The target was a NodB homology domain-containing protein from Syntrophomonadaceae.

Target sequence: MECANLCLLRVFGIKREAWALAAISTIRFIETKDQVVFLTFDDGPEPIFTPLALAALKRYQSQATWFILGQQAEQNMEILTDICEAGHDIGVHSYNHVSLTGLPLGQIIQQLERTKALINKATGRFWPFFRPPNGAYNNKVLEAAELTGFLWNVMWSVDPRDYRSSPQQIINHILMNLHPGTIIVLHEVTPSTTQALPILLQEIGKRGYRARSLSQYLTEDK

Starting binder: MRSEAEERLRRLAARYANGEASSDEEGEALVAEMMAVFQEVLREKERRDPDAFSARHWRRYRL

Computed backbone of the complex, before any changes:
Amino acid sequence: MECANLCLLRVFGIKREAWALAAISTIRFIETKDQVVFLTFDDGPEPIFTPLALAALKRYQSQATWFILGQQAEQNMEILTDICEAGHDIGVHSYNHVSLTGLPLGQIIQQLERTKALINKATGRFWPFFRPPNGAYNNKVLEAAELTGFLWNVMWSVDPRDYRSSPQQIINHILMNLHPGTIIVLHEVTPSTTQALPILLQEIGKRGYRARSLSQYLTEDK
Amino acid sequence: MRSEAEERLRRLAARYANGEASSDEEGEALVAEMMAVFQEVLREKERRDPDAFSARHWRRYRL
Repeated sequence: MECANLCLLRVFGIKREAWALAAISTIRFIETKDQVVFLTFDDGPEPIFTPLALAALKRYQSQATWFILGQQAEQNMEILTDICEAGHDIGVHSYNHVSLTGLPLGQIIQQLERTKALINKATGRFWPFFRPPNGAYNNKVLEAAELTGFLWNVMWSVDPRDYRSSPQQIINHILMNLHPGTIIVLHEVTPSTTQALPILLQEIGKRGYRARSLSQYLTEDK
Repeated sequence: MRSEAEERLRRLAARYANGEASSDEEGEALVAEMMAVFQEVLREKERRDPDAFSARHWRRYRL
């Protein structure tokens, strides 16, 4: 019998209820001694940028985590399938990138559930990774994420400001801040990021690092 | 619909991803060609929508 606060329903099987407190955790880096970094891409899928990024990651035997918008996913379901088949993670970045902090709880849940459903339709999977638009969250946003099955509110420890940077500025910033377990936020709809990525992957490899996906280090089930 | 430049870009990206360059110099040349075609694709998109990549236009997709 579960404790009062742990009721679950149901889940024990599953998530929240069992779970204990399947309370969402906020992370900015992953504690590890391995020379790995976590490239994360917001705002896709996008029909030009996403395939180029996938090609670069494949060339360097690397994986990433992609925080997608449901609105973009509806137009690009085949690209979600491609991301999944290439061994990457797909997290939720809301449906339409509206700031979630100003929405009623039910509307936040709809933003997350619509996008989660599209990911499941394209891939048959659920990765419990969430990143709010603008990195903006409050307790209500976190409650909505918990209620919709997310375990990880994924922030970052390195932000090269790629949407305002040249390719070389992106590369230099990341290399100057390279540490085991770093989570790096990028935006796949940014031309500079697409131009930087092949060189960036080569340069981190020269330094003994590899890019990995979050699910290789974080549990997908609590 | 994808333009000819977009289709060429996808073919170059596939060759790059699959390791069809047999040396570092071939790999660098392939990346350079991909980036040149990528610039052509960006110019096509901007001609059709001058605000396609402006900070104001795409902020709703990344912040």

Every structure and binding outcome here was predicted by computer rather than measured.

## Trial 1

We begin with three swaps in the binder: tryptophan in place of Ala21, tyrosine in place of Arg59 and alanine in place of Arg62. Predicted binding fell far below that of the starting design, our template. Arg62 had rested against the target's Tyr163, while the other two contributed little contact. The variant had no reliable pose, so the cause stayed unclear.

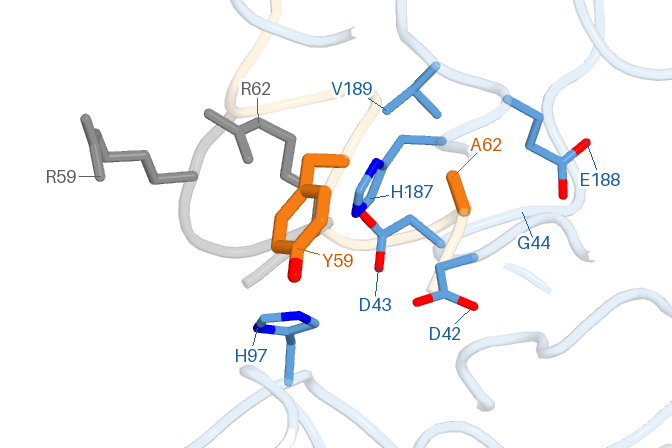
Alanine for Arg62 and tyrosine for Arg59, overlaid on the earlier pose near target Asp43, His97 and Val189, with old side chains gray, new ones orange and target residues blue. These views use one predicted model apiece and draw its polar contacts as dashes; the discussion ignores those that don't recur across predictions.

## Trial 2

For arginine in place of Lys45, the prediction was a large gain, making this the new template. Both side chains, on the binder's second helix, leaned on target Ile48. Arginine's broader charged tip may suit the neighboring target Glu46, although the contact changes lay elsewhere, including a new hydrogen bond from binder Ser54 to Glu46.

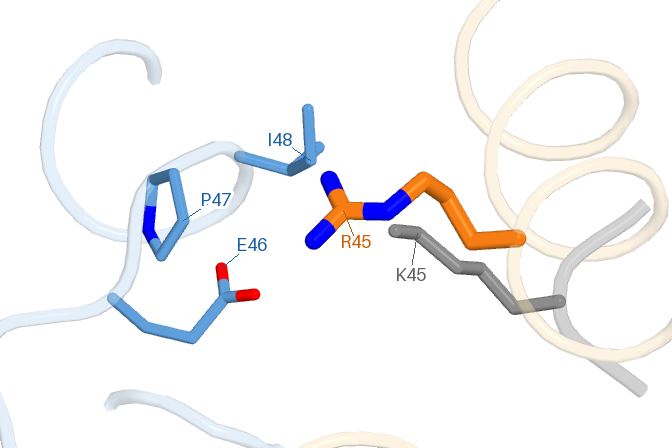
Arginine for Lys45, beside target Glu46, Pro47 and Ile48.

## Trial 3

Next came phenylalanine in place of Tyr16 and tyrosine in place of Phe53. The computed verdict was stabilizing for binding, and both were carried forward. On the first helix, losing a hydroxyl preserved contact with target Ala55, Ala56, Arg59 and Pro198. On the third, the ring gained a hydroxyl, kept target Gln72, reached Glu46 and Val189, and hydrogen-bonded to the Asp43 backbone. That bond plausibly helped, but neither swap was tested alone.

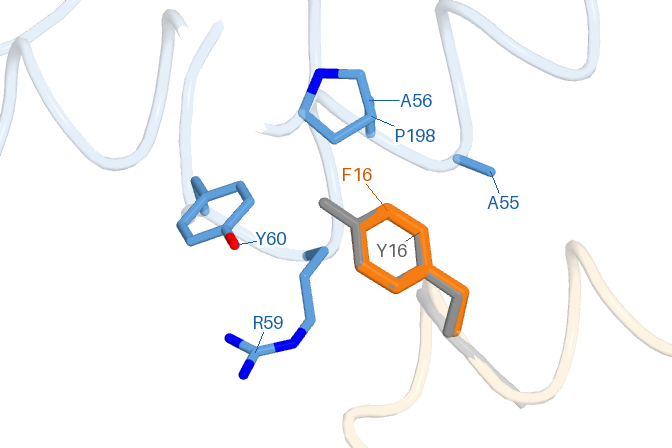
Phenylalanine for Tyr16, among target Ala55, Ala56, Arg59, Tyr60 and Pro198.

## Trial 4

The variant with arginine in place of Ala17 and tyrosine in place of Arg45 was predicted to lower affinity sharply, and it found no convincing pose. Ala17 had sat against target Ala55 and Lys58, where arginine might meet crowding and repulsion. In the template, Arg45 formed a salt bridge with target Glu46, which tyrosine could not replace.

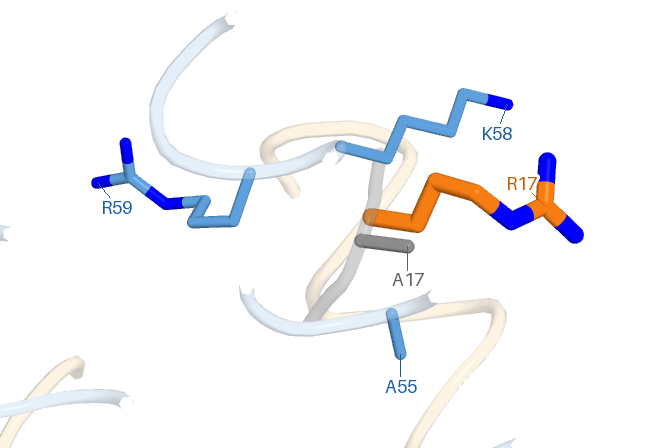
Arginine for Ala17, overlaid on the earlier pose near target Ala55, Lys58 and Arg59.

## Trial 5

Valine in place of Ala13 ranked far below the template in predicted binding. This first-helix alanine had only grazed target Leu52 and Ala55, yet the variant had no dependable pose. Perhaps the gap was too tight for a branched side chain.

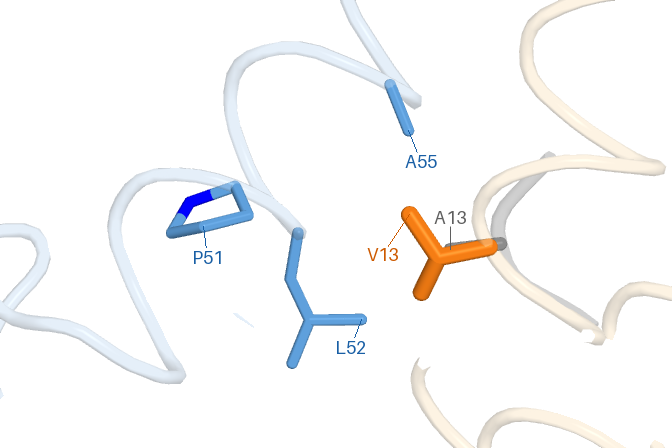
Valine for Ala13, near target Pro51, Leu52 and Ala55.

## Trial 6

With asparagine in place of Tyr61, the computed call was essentially no change, and the template stayed. The tyrosine had hydrogen-bonded to target Asp43 and His97 and touched Tyr163 and His187. Asparagine held no lasting contact, but the pose shifted, and binder Trp58 picked up target Gln72 and Val189, possibly compensating.

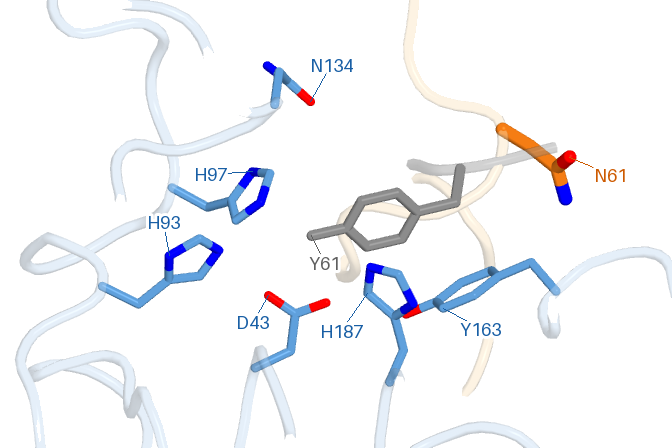
Asparagine for Tyr61, near target Asp43, His97, Tyr163 and His187.

## Trial 7

Now take serine in place of Phe38 and lysine in place of Leu63. The modelled verdict was strongly destabilizing for binding. From the second helix, Phe38 had covered target Ile48, Phe49, Leu52, Pro191 and Thr194; serine reached only Phe49. Neither residue at binder position 63 made steady contact, so the uncovered hydrophobic patch was the likelier cause.

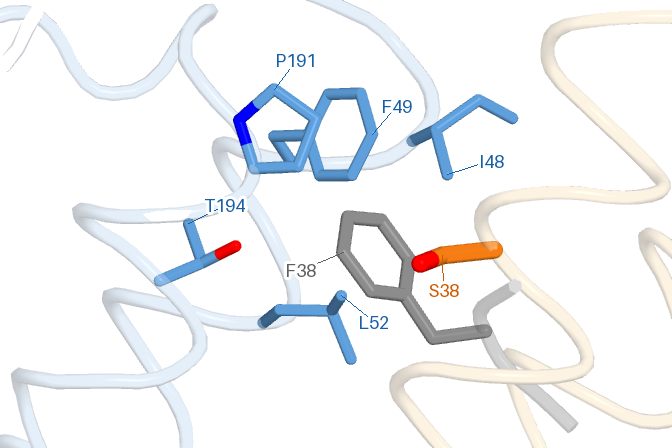
Serine for Phe38, facing target Ile48, Phe49, Leu52, Pro191 and Thr194.

## Trial 8

Leucine in place of Arg60 was predicted to roughly preserve affinity, leaving the template unchanged. Near the binder's end, arginine had lain against target His97, whereas leucine just brushed it and Asn96. The charge apparently mattered little here.

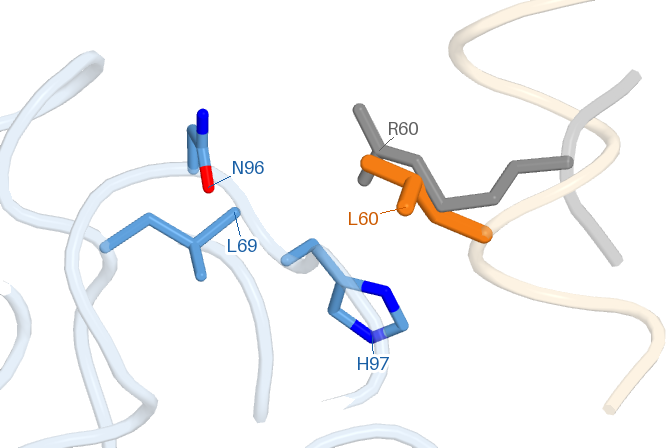
Leucine for Arg60, near target Leu69, Asn96 and His97.

## Trial 9

Histidine in place of Met35 put predicted binding far beneath the template's, with no trustworthy pose. The flexible methionine had fitted against target Thr194 and Gln195. A rigid, polar ring may have been unable to follow that surface.

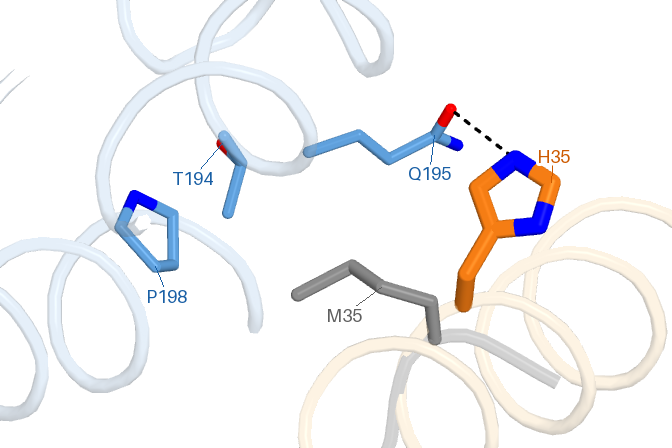
Histidine for Met35, near target Thr194, Gln195 and Pro198.

## Trial 10

Here the first helix received valine in place of Leu9, aspartate in place of Ala13 and tyrosine in place of Ala17. The prediction was a heavy loss, and no pose was credible. The original residues had lined target Leu52, Ala55 and Lys58. Shorter reach at position 9, a buried charge at 13 or bulk at 17 could each have contributed.

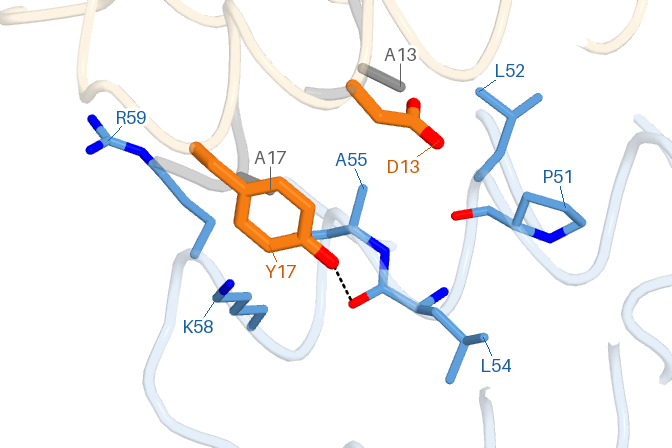
Tyrosine for Ala17 and aspartate for Ala13, near target Leu52, Ala55 and Lys58.

## Trial 11

For glutamate in place of Phe16 and valine in place of His57, the computed verdict was severely destabilizing for binding. Glutamate put a charge where a ring had covered target Ala55, Ala56 and Pro198. Valine could not supply the hydrogen bond from His57 to target Asp43. Without a reliable pose, both explanations remained tentative.

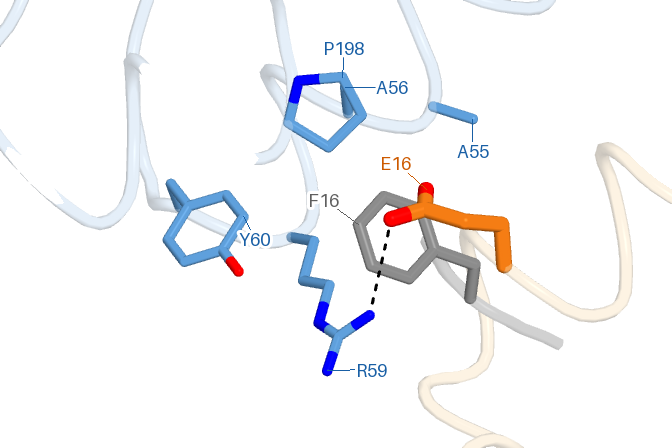
Glutamate for Phe16, near target Ala55, Ala56, Arg59 and Pro198.

## Trial 12

Tyrosine in place of Asn18, with glutamate in place of Met34, was expected to lower affinity greatly, and the model settled on no pose. Asn18 had hydrogen-bonded to target Lys58, and Met34 had touched target Leu52. Disturbing that bond or bringing a charge beside the leucine might have been responsible.

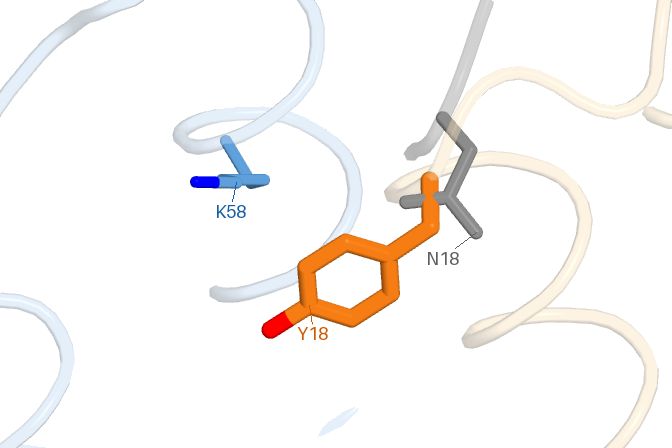
Tyrosine for Asn18, near target Lys58.

## Trial 13

Then came glutamate in place of Gln39, methionine in place of Leu42 and valine in place of Ala55. Predicted binding rose above the template's, and all three were kept. Met42 retained target Phe49 but lost Pro191, Glu39 only skimmed target Gln195, and binder position 55 still made no steady contact. Elsewhere, binder Ser54 regained its hydrogen bond to target Glu46. These contacts did not clearly explain the gain.

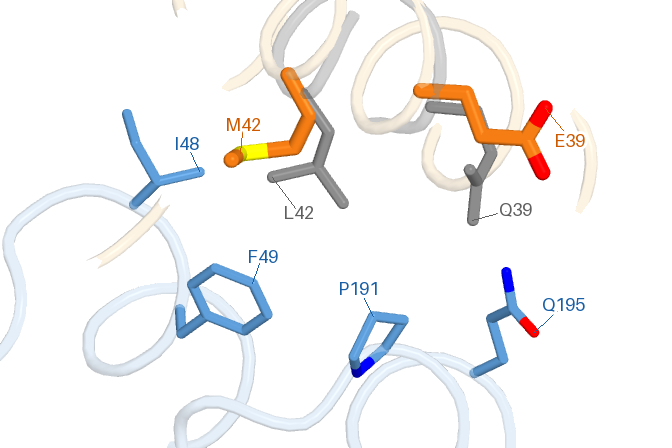
Methionine for Leu42 and glutamate for Gln39, near target Phe49, Pro191 and Gln195.

## Trial 14

For leucine in place of Ala5 and asparagine in place of His57, the computed call was a loss. Binder position 5 stayed clear of the target, while position 57 gave up its contact with target Val189. The pose shifted, and binder Tyr53 lost its bond to the target's Asp43 backbone.

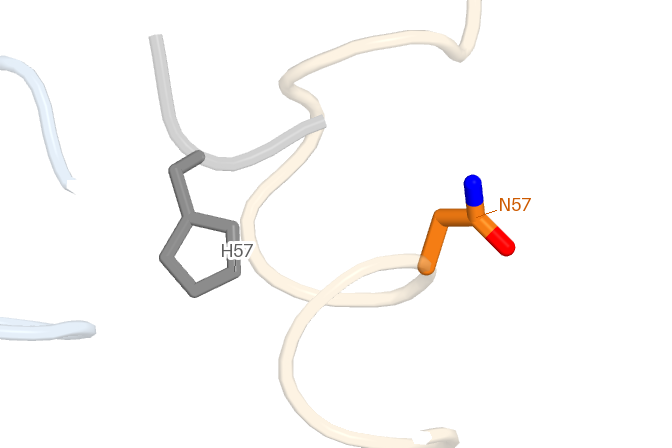
Asparagine for His57, with the old binder overlaid on the new pose and no target residue close enough to draw.

## Trial 15

Consider proline in place of Glu4, threonine in place of Val37 and asparagine in place of His57. The modelled verdict was destabilizing for binding. Binder positions 4 and 37 had no lasting target contact before or after. Again the pose moved, and the same Val189 contact and Asp43 bond disappeared. That repetition implicated the shared swap at 57, though it was never isolated.

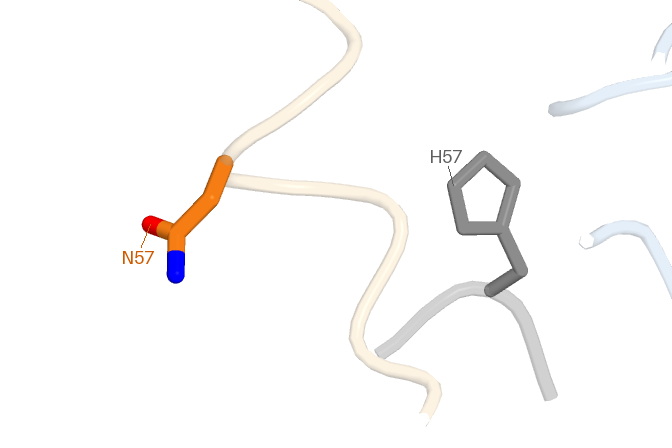
Asparagine for His57, with the old binder superimposed on the new pose and no target residue within drawing range.

## What the predictions favored

The best design came from trial 13, with a confidently modelled interface and far better predicted binding than the start. It carried Phe16, Glu39, Met42, Arg45, Tyr53 and Val55.

Final binder: MRSEAEERLRRLAARFANGEASSDEEGEALVAEMMAVFEEVMRERERRDPDAYSVRHWRRYRL

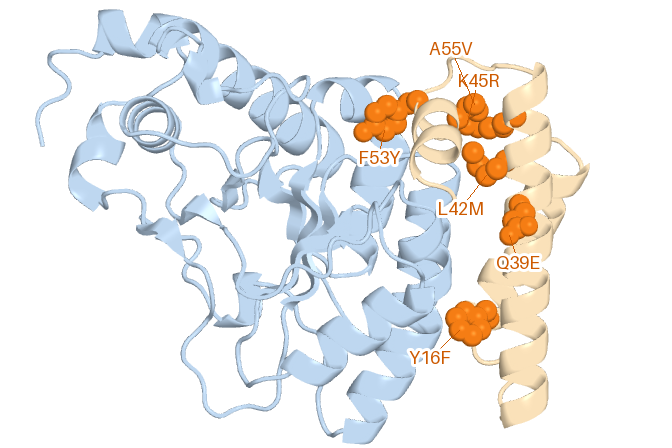
The final complex, with the target pale blue, the binder pale orange and the changed side chains as orange spheres.

So what did this target want? The predictions favored hydrophobic cover for its Ile48, Phe49 and Leu52, centered on binder Phe38 and supported by Leu9, Val41 and Met42. They also favored an aromatic ring at binder position 16, flexible methionine at 35 and small alanines at 13 and 17.

Among the polar contacts, arginine at binder position 45, paired with target Glu46, had the clearest support. The best design also had Tyr53 bonded to the target's Asp43 backbone and His57 against target Val189, while binder positions 60 and 61 each tolerated a swap. The predictions argued against crowding the first helix's contact face, shrinking Phe38, replacing His57, or putting charged and polar groups where hydrophobic side chains met the target.